The target is an ester cyclase from Methanolacinia.

Target sequence: MSDADANREKIKILFERVLNGGNDDYLDELIAADYIEHNPVPGQEPGAEGVKIKLKDLRAAFPDIRFFPAETVAEGDLVAVRYHWEATHNGPFMGLAPTGKKVSVNGMDFYRFKNGKLAEHWDCADMLGLMVQLKVFRV

Starting nanobody sequence: EVQLVESGGGLVQAGESLRLSCAASGSVSGYYMMGWYRQPPGKQREGVAAIFNDGSTIYAESVKGRFAISKANAKNTVYLQMNSLRPEDTAVYYCKVFLWLTGYWGQGTQVTVSS

All structures here, and the effect of every change, come from computational predictions rather than measurements.

What does aspartate in place of the binder's Thr102, in CDR3, do to the starting design?

Prediction: The variant ranks better and becomes the reference, the design on which further changes are made and judged. Both residues only graze target Met94 and Gly95, so the contacts do not explain the gain.

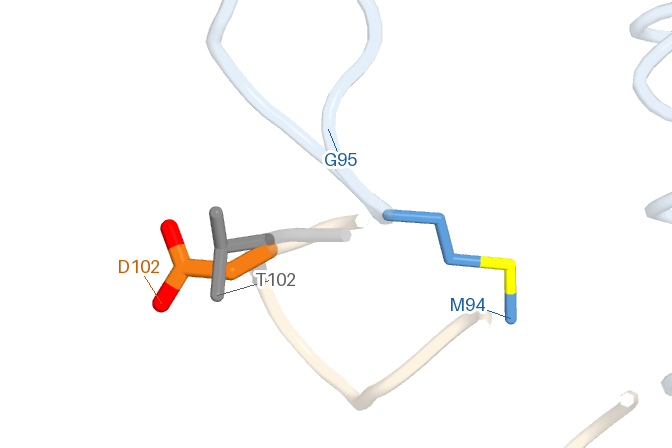
Aspartate in place of Thr102 near target Met94 and Gly95, with the old side chain gray, the new one orange and target residues blue. Throughout, dashed lines are the polar contacts of just the one model drawn; the discussion ignores those that don't recur across predictions.

How does the binder fare with arginine in place of Gly30, histidine in place of Leu99 and glutamate in place of Asp102?

Prediction: Predicted binding is weaker, and the reference stays. Arg30 in CDR1 and Glu102 remain peripheral, like the residues they replace. His99 in CDR3 rests on target Pro42, whereas leucine only brushed target Met94, but binder Ser29 loses its hydrogen bond to the backbone of target Gly43. No single change can be blamed.

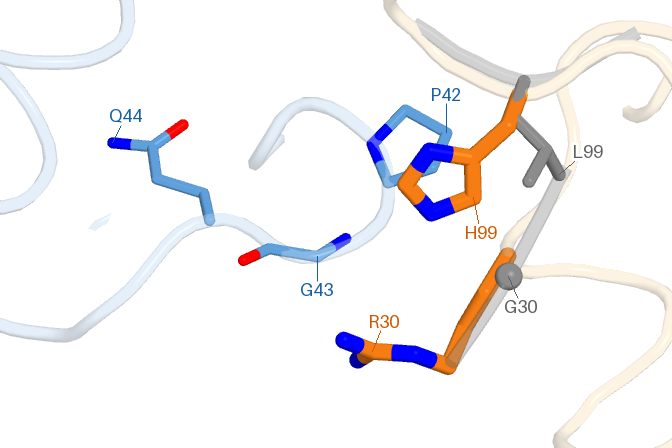
Histidine in place of Leu99 and arginine in place of Gly30, with target Pro42, Gly43 and Gln44.

What about proline in place of Ser29, methionine in place of Phe52 and valine in place of Phe98?

Prediction: Predicted affinity is higher, and all three changes enter the reference. Pro29 packs against target Gly43, replacing serine's hydrogen bond. Met52 in CDR2 keeps phenylalanine's contacts with target Leu128 and Met131, while Val98 in CDR3 retains target Val136 and adds Met94. Nonpolar packing may account for their joint gain.

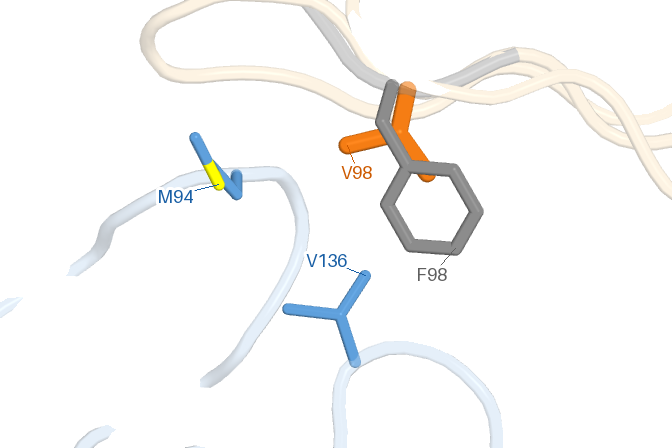
Valine in place of Phe98, with target Met94 and Val136.

What follows from lysine in place of Tyr31, arginine in place of Asp54 and proline in place of Asp102?

Prediction: The variant ranks far worse and is dropped. The old residues only skim the target, Tyr31 at Pro42, Asp54 at Leu128 and Asp102 at Met94 and Gly95. The variant cannot be placed reliably, so added positive charge and a proline-constrained CDR3 are only possible causes.

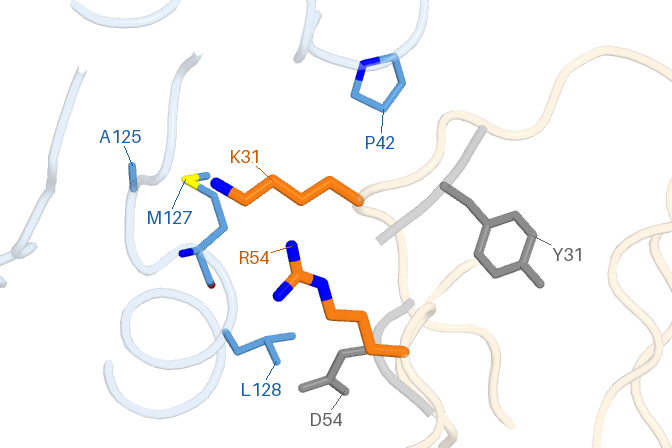
Lysine in place of Tyr31 and arginine in place of Asp54, overlaid on the reference pose near target Pro42, Met127 and Leu128.

How do aspartate in place of Tyr32, leucine in place of Asn53 and arginine in place of Asp54 compare with the reference?

Prediction: Together they are expected to reduce affinity greatly and are not kept. Tyr32 in CDR1 lies against target Pro42, Met94, Met127 and Met131. Aspartate loses Met127 and puts a charge among nonpolar side chains, which is probably costly. Position 53 makes no lasting contact either way. Arg54 reaches target Asn39 and hydrogen-bonds to the backbone of target Asp123, but binder Trp100 loses its hydrogen bond to target Asp57.

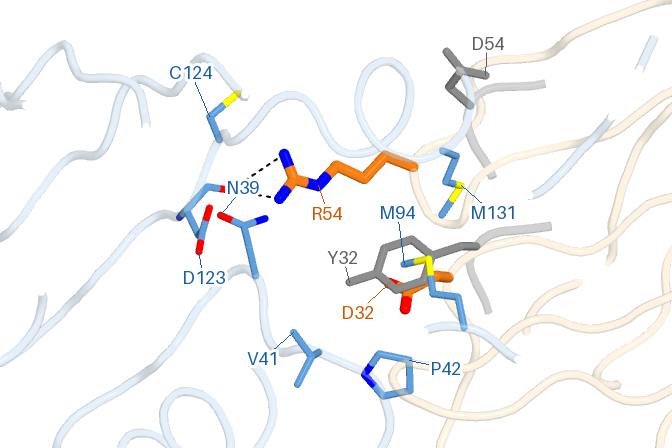
Aspartate in place of Tyr32 and arginine in place of Asp54, with target Asn39, Pro42, Met94, Asp123 and Met131.

What is the effect of tyrosine in place of Leu101 in CDR3?

Prediction: This change is predicted to be harmful, so leucine stays. Tyrosine keeps the contact with target Asp57 and the backbone hydrogen bonds to target Met94 and Gly95, and adds packing and a hydrogen bond at target Pro92. However, neighboring Trp100 loses its backbone bond to Met94 while gaining contact with target Met127. The larger ring may nudge the loop out of its preferred fit.

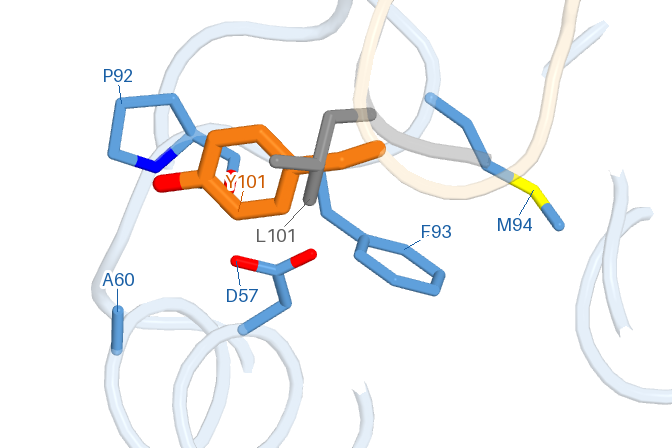
Tyrosine in place of Leu101, with target Asp57, Pro92, Phe93 and Met94.

What happens with glutamate in place of Met52?

Prediction: Predicted affinity is much lower, and the reference stands. Glutamate still meets target Leu128 but loses Met131. The binder shifts, giving up Pro29's packing on target Gly43 and Tyr37's hydrogen bond to target Val136, though other contacts form. This lone change suggests that the nonpolar patch cannot repay the cost of stripping water from a carboxylate.

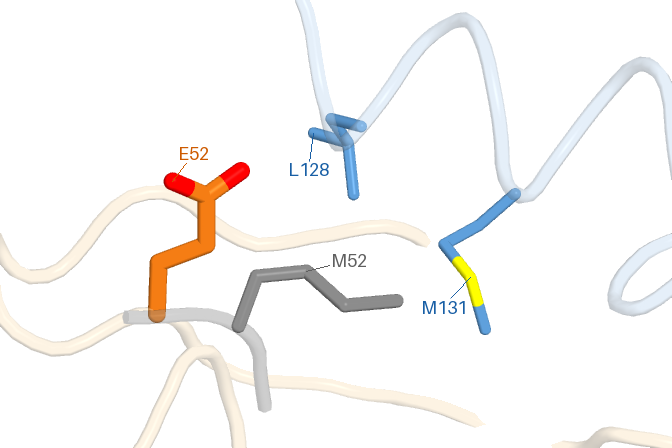
Glutamate in place of Met52, with target Leu128 and Met131.

Where does a variant rank with glutamate in place of Met33, methionine in place of Ala50 and histidine in place of Asp102?

Prediction: It ranks far worse and is set aside, with no dependable binding geometry. In the reference, Met33 in CDR1 and Ala50 in CDR2 both touch target Phe137. Charge or extra bulk beside that ring could be responsible, but the three changes cannot be separated.

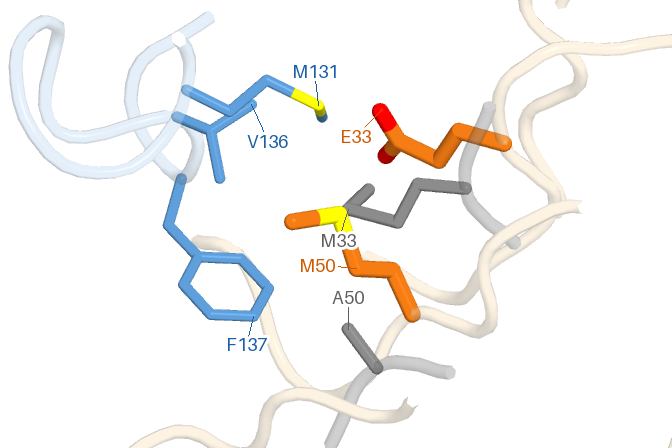
Glutamate in place of Met33 and methionine in place of Ala50, with target Met131, Val136 and Phe137.

What comes of methionine in place of Tyr32 and phenylalanine in place of Met52?

Prediction: Predicted binding is stronger, making this the new reference. Met32 covers the same target residues as tyrosine: Pro42, Met94, Met127 and Met131. The restored Phe52 holds target Leu128 and Met131, and binder Trp100 gains packing against Met94. A flexible nonpolar chain at 32 may fit well alongside a ring at 52.

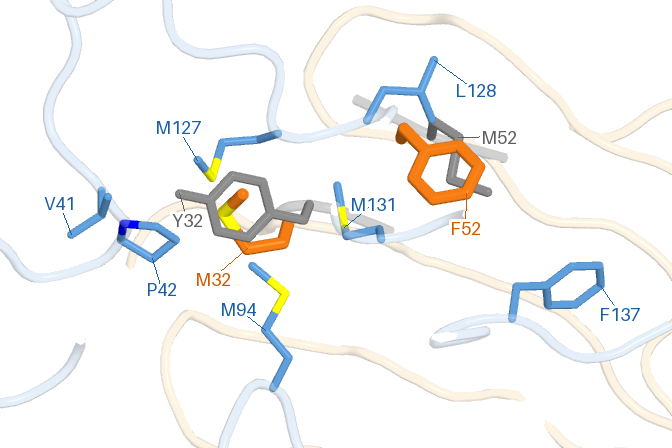
Methionine in place of Tyr32 and phenylalanine in place of Met52, with target Pro42, Met94, Met127, Leu128 and Met131.

How does the binder respond to threonine in place of Pro29 and phenylalanine in place of Val98?

Prediction: The pair is expected to reduce affinity and is not carried forward. Thr29 trades proline's packing on target Pro42 and Gly43 for a hydrogen bond to the Gly43 backbone. Phe98 meets target Met94 and Val136, as valine does. Binder Met33 gains target Met131, but Trp100 no longer packs against Met94, and the lost packing may outweigh the gains.

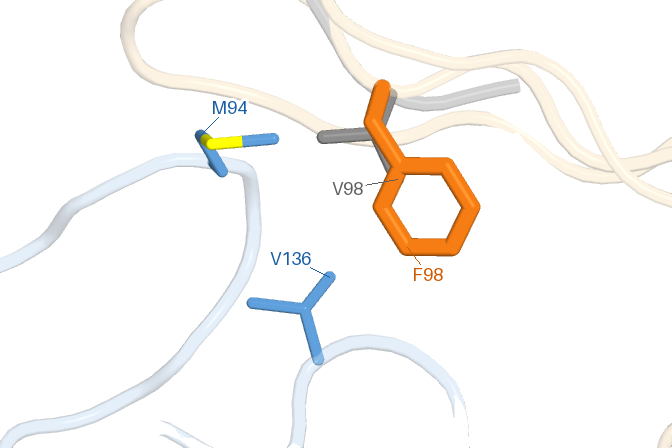
Phenylalanine in place of Val98, with target Met94 and Val136.

What about alanine in place of Ser56, arginine in place of Val98 and tyrosine in place of Gly103?

Prediction: Predicted binding is far weaker, and the reference is retained. Ser56 and Gly103 only brush target Leu128 and Gly95, respectively, whereas Val98 sits against target Met94 and Val136. Arginine plausibly suits that nonpolar site poorly, although the modelled complex is too uncertain to show it.

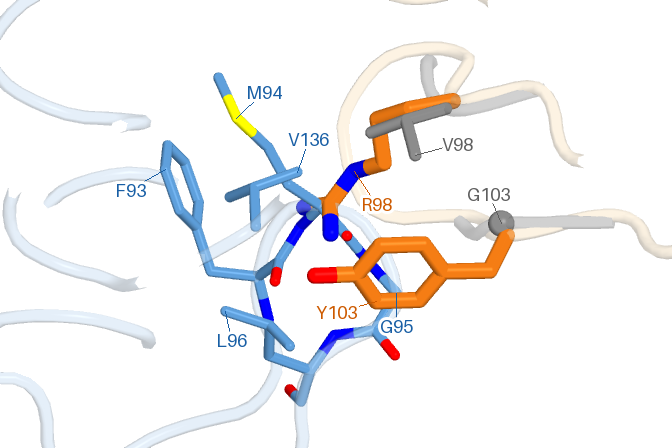
Arginine in place of Val98 and tyrosine in place of Gly103, overlaid on the reference pose near target Met94, Gly95 and Val136.

What results from phenylalanine in place of Ala50, tyrosine in place of Leu99 and arginine in place of Gly103?

Prediction: The set is predicted to be very harmful and is discarded. Leu99 and Gly103 lie at the fringe, by target Met94 and Gly95, while little Ala50 directly meets target Phe137. A ring at 50 may crowd that contact, but no trustworthy pose is available to check.

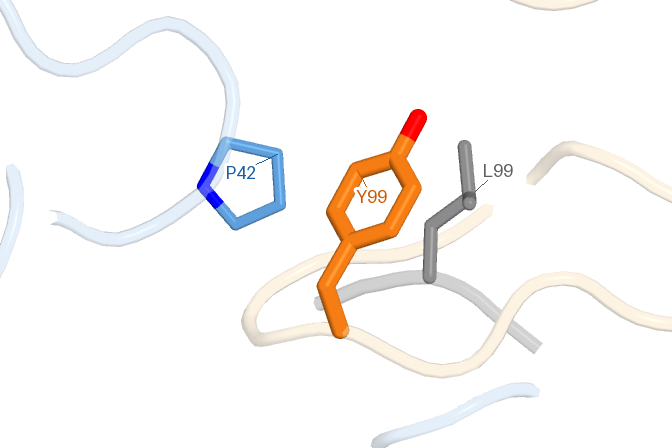
Tyrosine in place of Leu99, with target Pro42.

How do aspartate in place of Gly30 and alanine in place of Met32 fare?

Prediction: Predicted affinity is far lower, so neither is kept, and the binder's placement becomes uncertain. Gly30 hardly touches target Pro42, but Met32 spans that proline and target Met94, Met127 and Met131. Alanine is probably too short to do so, and replacing glycine may also alter the loop.

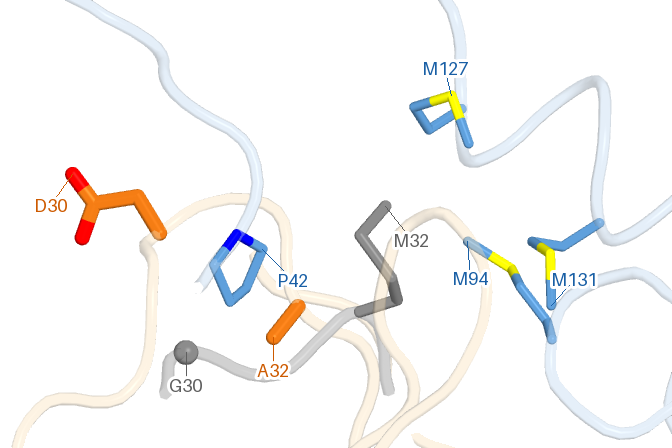
Alanine in place of Met32 and aspartate in place of Gly30, with target Pro42, Met94, Met127 and Met131.

What happens with phenylalanine in place of Tyr31, arginine in place of Phe52 and tyrosine in place of Leu101?

Prediction: This variant ranks far worse and is dropped, having no well-defined bound position. Tyr31 has little contact to lose, but arginine puts a charge where Phe52 meets target Leu128 and Met131, recalling glutamate at that site. Tyrosine at 101, already unfavorable alone, may contribute.

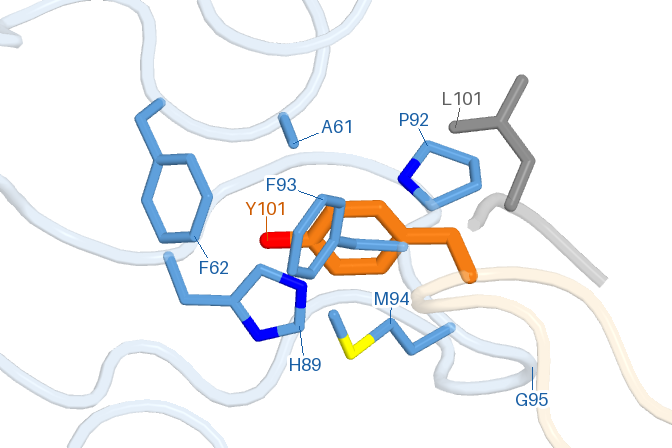
Tyrosine in place of Leu101, overlaid on the reference pose near target Pro92, Phe93, Met94 and Gly95.

What is the effect of leucine in place of the binder's Ile58, phenylalanine in place of Val98 and valine in place of Leu101?

Prediction: These changes are expected to enhance affinity, and all join the reference. Binder Leu58 in CDR2 keeps target Phe137 and adds Val132, while Phe98 and Val101 preserve their predecessors' contacts. Binder Arg45 reaches target Val139, Met32 exchanges target Met131 for Val41, and Met33 exchanges target Phe137 for Met131. Trp100 loses its hydrogen bond to target Asp57, which the broader packing may offset. Phe98 also appears in an earlier variant that ranks worse, so the accompanying changes seem to matter.

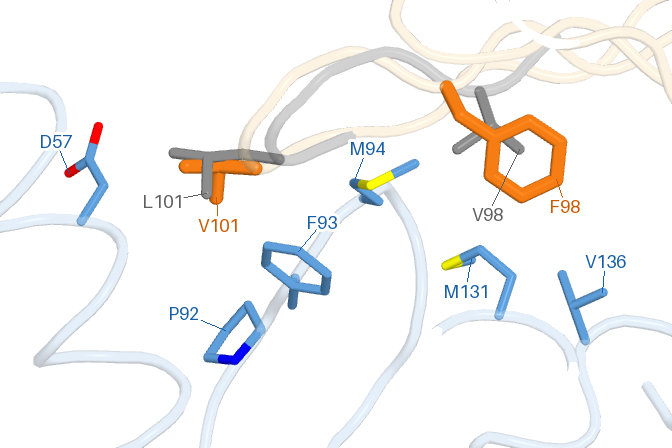
Valine in place of Leu101 and phenylalanine in place of Val98, with target Asp57, Met94, Met131 and Val136.

What follows from tryptophan in place of Phe52 and alanine in place of Leu99?

Prediction: Predicted binding is much weaker, leaving the reference unchanged. There, Phe52 covers target Met127, Leu128 and Met131, whereas tryptophan meets Met94 and Met127. Ala99 gives up leucine's packing on target Pro42, binder Pro29 loses target Pro42 and Gly43, and Met32 loses target Val41. Too much bulk at 52, too little at 99, or both may loosen the fit.

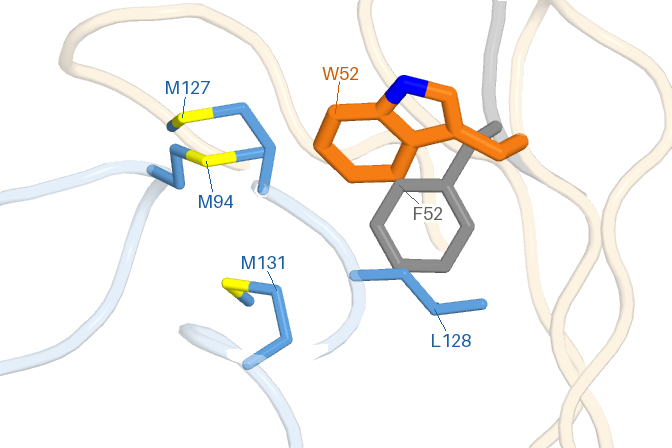
Tryptophan in place of Phe52, with target Met94, Met127, Leu128 and Met131.

The best design overall ranks far better than the start and has a confidently predicted interface. It differs from the start by carrying Pro29, Met32, Leu58, Val101 and Asp102.

Final sequence: EVQLVESGGGLVQAGESLRLSCAASGSVPGYMMMGWYRQPPGKQREGVAAIFNDGSTLYAESVKGRFAISKANAKNTVYLQMNSLRPEDTAVYYCKVFLWVDGYWGQGTQVTVSS

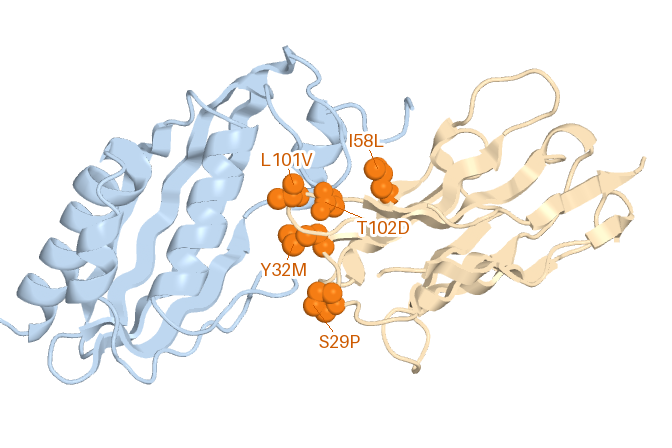
The final complex, with the target pale blue, the binder pale orange and side chains that differ from the start as orange spheres.

The predictions favor a largely nonpolar binding face, supported by backbone hydrogen bonds. In CDR3, Trp100, which is never varied, lies against target Val41, Lys54, Asp57, Leu58 and Phe93, and the backbone at 100 and 101 pairs with target Met94 and Gly95. Leucine or valine suits 101, and valine or phenylalanine suits 98, beside target Met94 and Val136. Aspartate is preferred to threonine at 102, for no evident reason.

In CDR1, the favored designs put proline at 29 against target Pro42 and Gly43, and methionine at 32 among target Pro42, Met94 and Met127. In CDR2, phenylalanine or methionine at 52 covers the target helix at Leu128 and Met131. Binder Ala50, Leu58 and framework Tyr37 gather around target Phe137.

The clearest things to avoid are glutamate at 52 and tyrosine at 101, each predicted to be harmful alone. Evidence from combined changes is less certain, but it argues against charge at 32, 33 or 98, alanine at 32 or 99, bulky residues at 50, and arginine or tryptophan at 52.